# Side-chain replacements in a minibinder for an ascorbate-specific EIIA protein

The target is the EIIA component of an ascorbate-specific phosphotransferase system from the Terrabacteria group. Its site combines hydrophobic side chains from helices, strands and loops with a positively charged lysine and arginine.

Target sequence: MSANISLNNILIGQTASTWQEAIQTAAAPLVTNKSITEEYIHQMIESVDKLGPYIVLMPGFALAHASPGNFVLHTDISIATFREPIDFHSENGPVSVVMCLACTDRTSHIEQLQVIAEKLMESSSIDKIAACKNKEELFSLFRE

Starting 83-residue binder: RSEAERLIEEAEDFIMIAGGAVAFPGVASNLEELIERAKRTIRKVEEEADKFPEPYRSKLYSLKADLEDLKEELERQLEEERQ

Predicted starting complex, target first:
Amino acid sequence: MSANISLNNILIGQTASTWQEAIQTAAAPLVTNKSITEEYIHQMIESVDKLGPYIVLMPGFALAHASPGNFVLHTDISIATFREPIDFHSENGPVSVVMCLACTDRTSHIEQLQVIAEKLMESSSIDKIAACKNKEELFSLFRE
Amino acid sequence: RSEAERLIEEAEDFIMIAGGAVAFPGVASNLEELIERAKRTIRKVEEEADKFPEPYRSKLYSLKADLEDLKEELERQLEEERQ
Repeated sequence: MSANISLNNILIGQTASTWQEAIQTAAAPLVTNKSITEEYIHQMIESVDKLGPYIVLMPGFALAHASPGNFVLHTDISIATFREPIDFHSENGPVSVVMCLACTDRTSHIEQLQVIAEKLMESSSIDKIAACKNKEELFSLFRE
Repeated sequence: RSEAERLIEEAEDFIMIAGGAVAFPGVASNLEELIERAKRTIRKVEEEADKFPEPYRSKLYSLKADLEDLKEELERQLEEERQ
């Protein structure tokens, strides 16, 4: 199964001053398309505040997510690249790519994490993703 | 917050951390610590879940199943690192 990301859920060359803003920016398409509510964004930020920057899962890459629940209407995914690296205060260093994952249940969530990880380790690198000049380039990296 | 809610939160917080570590091997440098935390949390659920009413009891057993799956995968990853 592929981890395809809708073109409307891809943001290229964004800017953010803080990691909170970076998460808000990356998640915005999911609010617009009604896959999540604004409260899901707050939950993702609160999770990092509480648990630390556990979402920085590869150098340059953060995967924002929160517990499945009432704030997720449809399982969906978005991704944003940033023109300048953003400090998440992680030992894995600053972040240029933020993906948001929203799942309606915990079984889907674990499965989607694995699909994303396999895709990123197999055919894509964070540097390639961050270097995409338009959403069509990024989309084709995840098309499989 | 009730005692049941605290245990649920503890399990959910761990699952959030461990899920990423399982999916992205090599980023987490503390597999032994994660496995021990999983074991402690599973033990707490085993010892305490039946003390709580529904819906908490069913929720805790569901979380325990997820914790056991994550623990087994972390153990497999640790075994691979030692080879």

All structures and binding effects here are computed, not measured. Each variant replaces binder residues in the working design, the best one so far.

## 1. Ile15→Val and Leu63→Gln

Ile15 grazes target Arg106, and binder Leu63 rests against it. On a budget that covers only predicted improvements, does this pair qualify?

Prediction: It doesn't; modelled binding is flat. Both new residues only brush Arg106, suggesting that close packing from position 63 is dispensable.

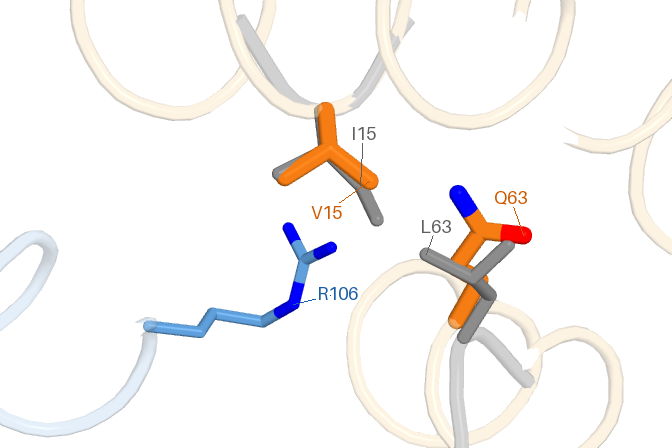
Ile15→Val and Leu63→Gln beside target Arg106, with old side chains gray, new ones orange and target residues blue. Throughout, dashed lines are the polar contacts of just the one model drawn; the discussion ignores those that don't recur across predictions.

## 2. Glu9→Ser and Ala23→Phe

Glu9 forms a salt bridge with target Lys50, while Ala23 meets target Leu113 and Gln114. If we replace both, do we lose predicted affinity?

Prediction: Yes, computed affinity falls. Ser9 hydrogen-bonds to Lys50, and Phe23 additionally reaches target Ile110. The lost charge pair or crowding by the ring could be responsible.

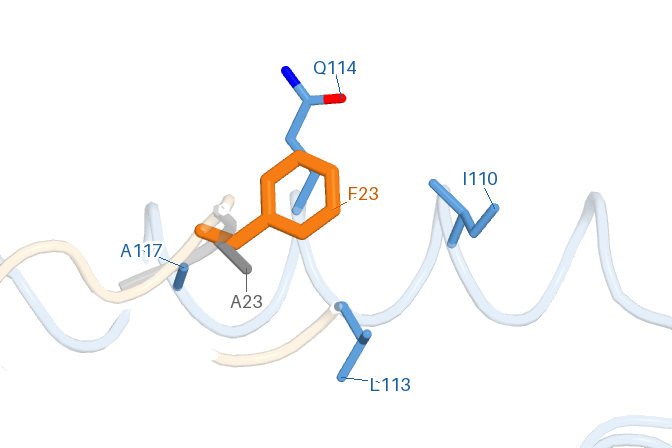
Ala23→Phe with target Ile110, Leu113 and Gln114.

## 3. Glu9→Gln, Ser62→Asn and Asp66→Tyr

Glu9 pairs with target Lys50. From helix 3, Ser62 hydrogen-bonds to target Arg106 and Asp66 salt-bridges it. What is the impact on predicted binding strength?

Prediction: It decreases. Gln9 only skims Lys50, Asn62 has no lasting contact, and Tyr66 lies against target Ile110. Losing these polar links probably outweighs the new packing.

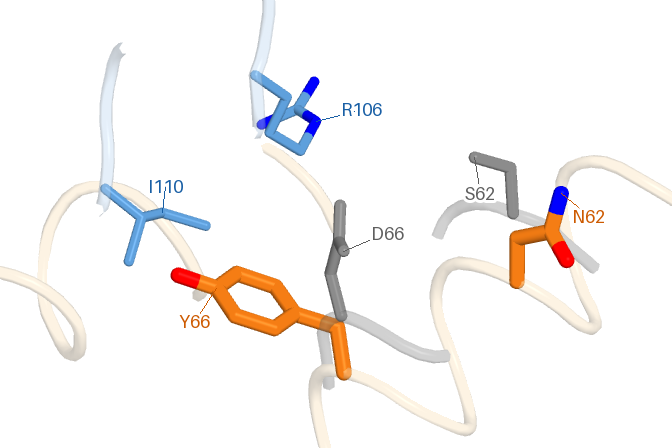
Asp66→Tyr and Ser62→Asn with target Arg106 and Ile110.

## 4. Met16→Leu

Met16, in helix 1, touches target Tyr54, His65, Ala66 and His109. What does leucine do to predicted binding?

Prediction: It strengthens modelled binding and enters the working design. Leu16 keeps only Tyr54 and Ala66, so contacts alone don't explain the gain. A less flexible hydrophobic side chain may cost less to hold in place.

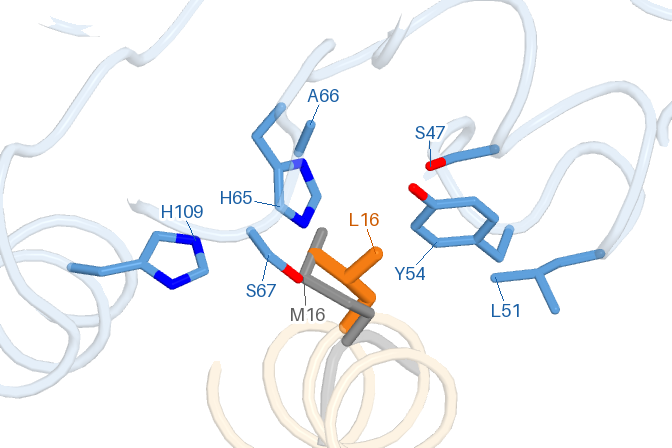
Met16→Leu with target Tyr54, His65, Ala66 and His109.

## 5. Phe24→Val

Phe24 reaches from a binder loop into a pocket of target Leu57, Met58, Phe61, Ala117, Leu120 and Met121. Is the valine variant expected to bind less well than the working design?

Prediction: Yes, less well. Val24 retains Leu57 and Ala117, and some contacts elsewhere rearrange. Valine seems too short to fill this hydrophobic pocket.

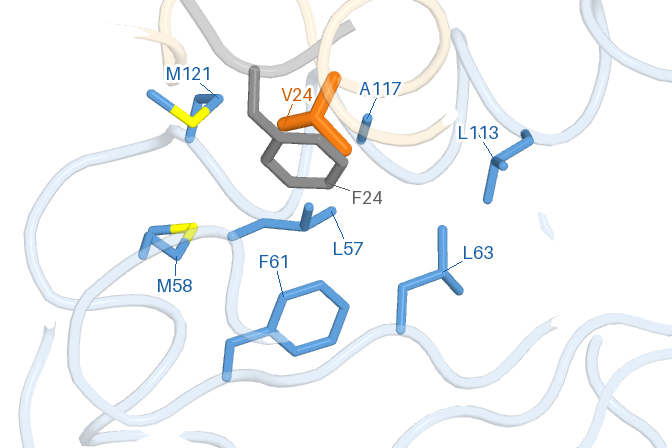
Phe24→Val with target Leu57, Met58, Phe61 and Ala117.

## 6. Phe24→Arg

Phe24 has nonpolar neighbors in that pocket. Is the design a worse predicted binder with arginine there?

Prediction: Yes, far worse. No reliable bound arrangement emerges, so new contacts are unknown. Burying a charge without a partner is a likely penalty.

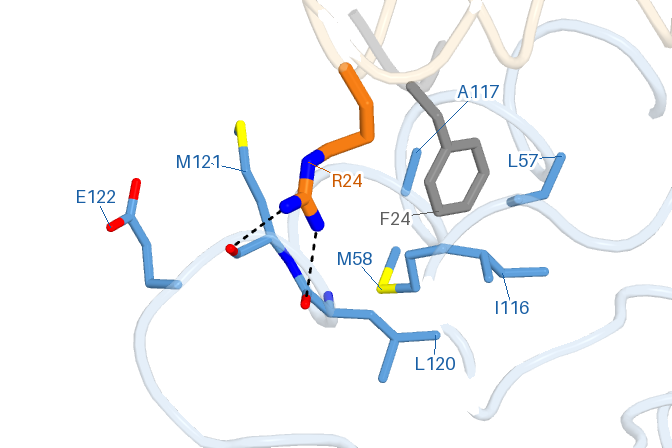
Phe24→Arg with target Leu57, Met58, Leu120 and Met121.

## 7. Phe24→Ala and Asp66→Pro

Phe24 occupies the pocket, and Asp66 pairs with target Arg106. If only predicted gains merit funding, does this variant qualify?

Prediction: It doesn't; computed binding drops sharply. The binder shifts, Ala24 reaches only target Leu57, and Pro66 touches Arg106 without a salt bridge. An emptied pocket, the lost charge and proline's strain on helix 3 may all contribute.

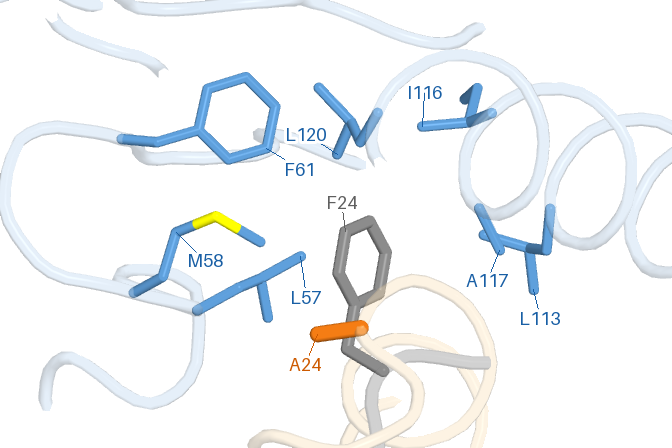
Phe24→Ala with target Leu57, Met58 and Phe61.

## 8. Glu12→Tyr, Ala23→Asp and Phe24→Met

Glu12 grazes target Ser67, Ala23 meets target Leu113 and Gln114, and Phe24 sits in the pocket. Do these replacements cost predicted affinity?

Prediction: Yes, a great deal. The binder cannot be placed with confidence, leaving no contacts to interpret. A charge beside Leu113 and the missing ring are plausible causes.

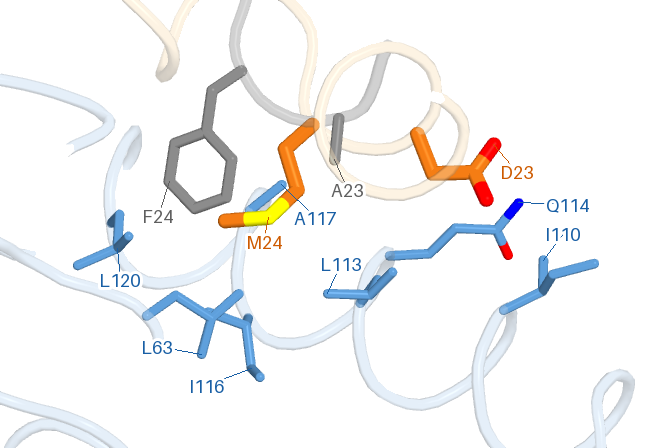
Phe24→Met and Ala23→Asp with target Leu113, Gln114 and Ala117.

## 9. Phe24→Tyr and Val27→Thr

Phe24 fills the pocket, while its loop neighbor Val27 leans on target Leu57. How does this pair affect predicted binding strength?

Prediction: It decreases greatly. Tyr24 keeps only target Leu57, Met58 and Met121, and Thr27 scarcely reaches Leu57. Each brings a hydroxyl toward a nonpolar surface, which may be costly, though neither is tested alone.

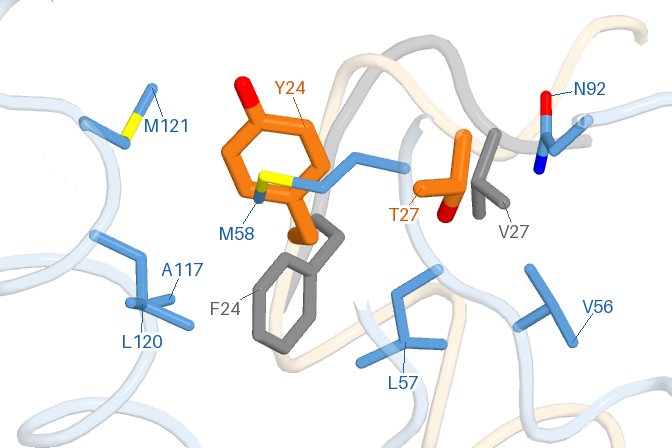
Phe24→Tyr and Val27→Thr with target Leu57, Met58 and Met121.

## 10. Leu16→Ser and Ser62→Thr

Leu16 contacts target Tyr54 and Ala66, and Ser62 hydrogen-bonds to target Arg106. What do these replacements do to predicted binding?

Prediction: They weaken it severely. Ser16 keeps only Tyr54 and Thr62 loses the hydrogen bond. Binder Glu12 gains a salt bridge to Arg106, apparently too little to offset the lost packing and bond.

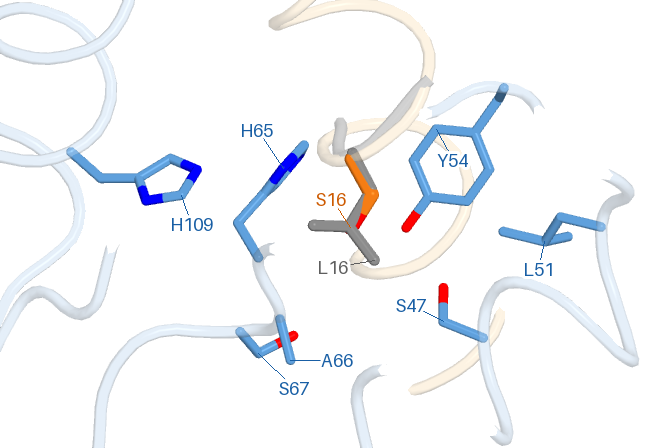
Leu16→Ser with target Tyr54 and Ala66.

## 11. Val27→Ser and Lys59→Glu

Val27 touches target Leu57, and Lys59 in helix 3 sits near the similarly charged target Arg106. Is this variant expected to bind less well than the working design?

Prediction: No, it is expected to bind better, and both replacements carry forward. Ser27 keeps Leu57 and adds a backbone hydrogen bond to target Asn92, while Glu59 lightly contacts Arg106. Relieved repulsion, the new bond or both could account for the gain.

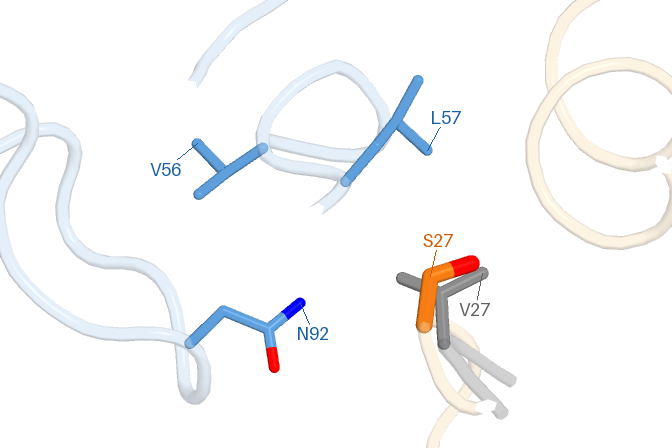
Val27→Ser with target Leu57 and Asn92.

## 12. Asp13→Phe, Leu16→Gly and Phe24→Tyr

Asp13 salt-bridges target Lys50 and touches target Leu51. Leu16 meets target Tyr54 and Ala66, and Phe24 holds the pocket. Does replacing all three make a worse predicted binder?

Prediction: Yes, much worse. The binder docks differently: Phe13 lies among target residues including Tyr54, Leu57 and Leu113, Gly16 hydrogen-bonds backbone to backbone with target Gln114, and Tyr24 meets target Glu118. The new arrangement apparently cannot compensate for the lost anchors.

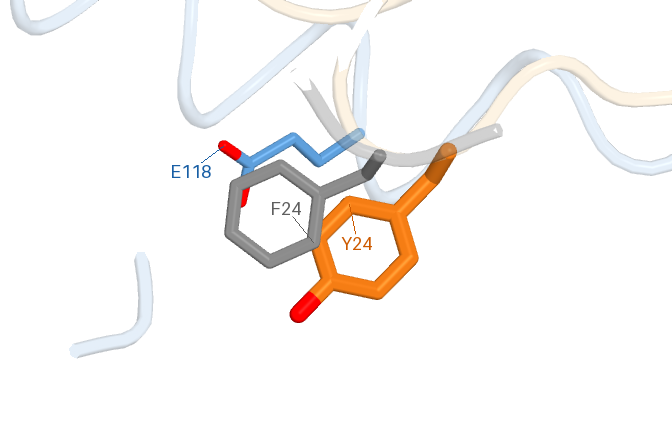
Phe24→Tyr near target Glu118, with the old binder overlaid on the new arrangement.

## 13. Phe14→Ala, Ile17→Leu and Asp69→Ser

Ile17, in helix 1, rests on target Leu51 and Tyr54. Binder Phe14 and Asp69 have no consistent target partners. With a budget for predicted improvements only, does this variant qualify?

Prediction: It does; computed binding rises, and this becomes the working design. Leu17 keeps the same partners, and Ala14 and Ser69 gain none, so the contacts leave the gain unexplained.

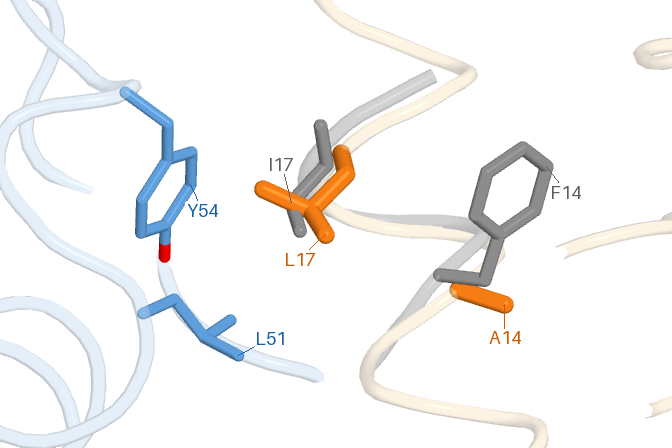
Ile17→Leu and Phe14→Ala with target Leu51 and Tyr54.

## 14. Gly19→Leu

Gly19, in helix 1, just brushes target Leu113. If we put leucine there, do we lose predicted affinity?

Prediction: No, it stays about level, and the working design keeps glycine. Leu19 contacts target His109, Ile110 and Leu113, so there seems to be room here but little reward for filling it.

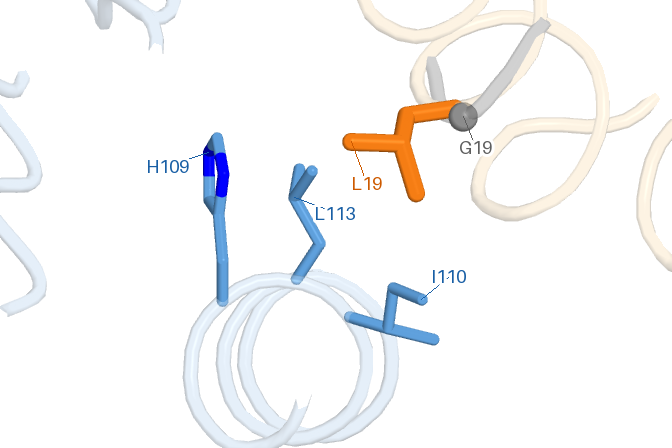
Gly19→Leu with target His109, Ile110 and Leu113.

## 15. Ser27→Ala

Ser27 touches target Leu57 and makes a backbone hydrogen bond to target Asn92. What impact does alanine have on predicted binding strength?

Prediction: Essentially none, and serine stays. Ala27 preserves both interactions, suggesting that the hydroxyl is unnecessary.

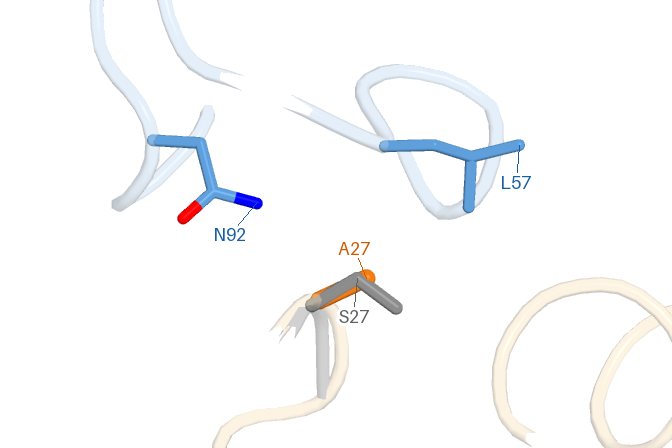
Ser27→Ala with target Leu57 and Asn92.

## 16. Leu16→Met, Gly20→Asp and Phe24→Leu

Leu16 meets target Tyr54 and Ala66, Gly20 skims target Leu57 and Leu113, and Phe24 fills the pocket. What does this combination do to predicted binding?

Prediction: It weakens it sharply. Met16 regains target His65 and His109. Asp20 presses against target Tyr54 and Leu57 and hydrogen-bonds to His65. Leu24 picks up target Met121 but loses target Phe61, Leu63 and Ile116. A partly buried charge and shallower pocket filling may add to the cost of reversing variant 4.

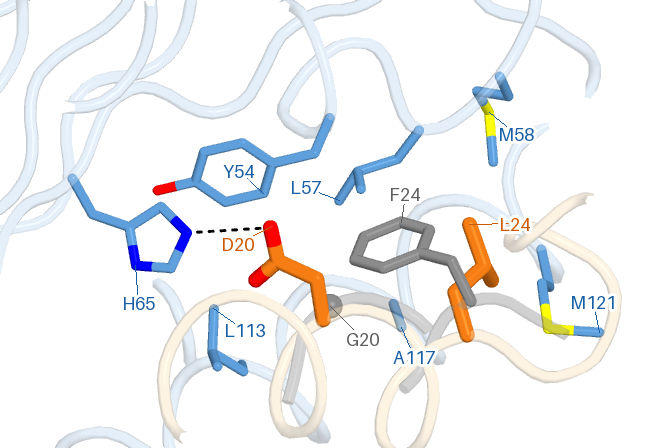
Phe24→Leu and Gly20→Asp with target Tyr54, Leu57, His65 and Met121.

## What the predictions favor

Variant 13 is the best overall, with far better predicted binding than the start. It carries Phe14→Ala, Met16→Leu, Ile17→Leu, Val27→Ser, Lys59→Glu and Asp69→Ser.

Final sequence: RSEAERLIEEAEDAILLAGGAVAFPGSASNLEELIERAKRTIRKVEEEADKFPEPYRSELYSLKADLESLKEELERQLEEERQ

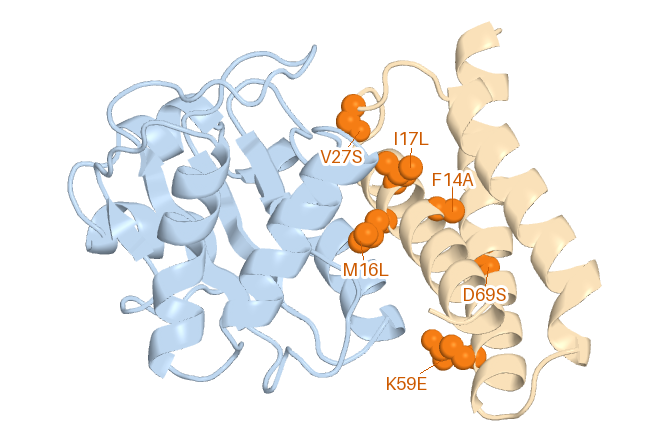
The final complex, with the target pale blue, the binder pale orange and side chains that differ from the start as orange spheres.

The predictions favor phenylalanine at binder position 24, seated among target Leu57, Met58, Phe61, Leu63, Ile116 and Ala117. Every variant replacing it fares worse. They also favor hydrophobic side chains against target Tyr54, with leucine preferred to methionine at binder position 16 and leucine fitting at 17. Serine or alanine suits position 27, where the backbone bonds to target Asn92.

Around this core, the favored design complements the target's positive charges. Binder Glu9 and Asp13 pair with target Lys50, while binder Glu59, Ser62 and Asp66 engage target Arg106.

The predictions argue against valine or arginine at position 24. Less directly, because the evidence comes from combined replacements, they discourage very small residues at 16, aspartate at 20 or 23, lysine at 59 and loss of the salt bridges.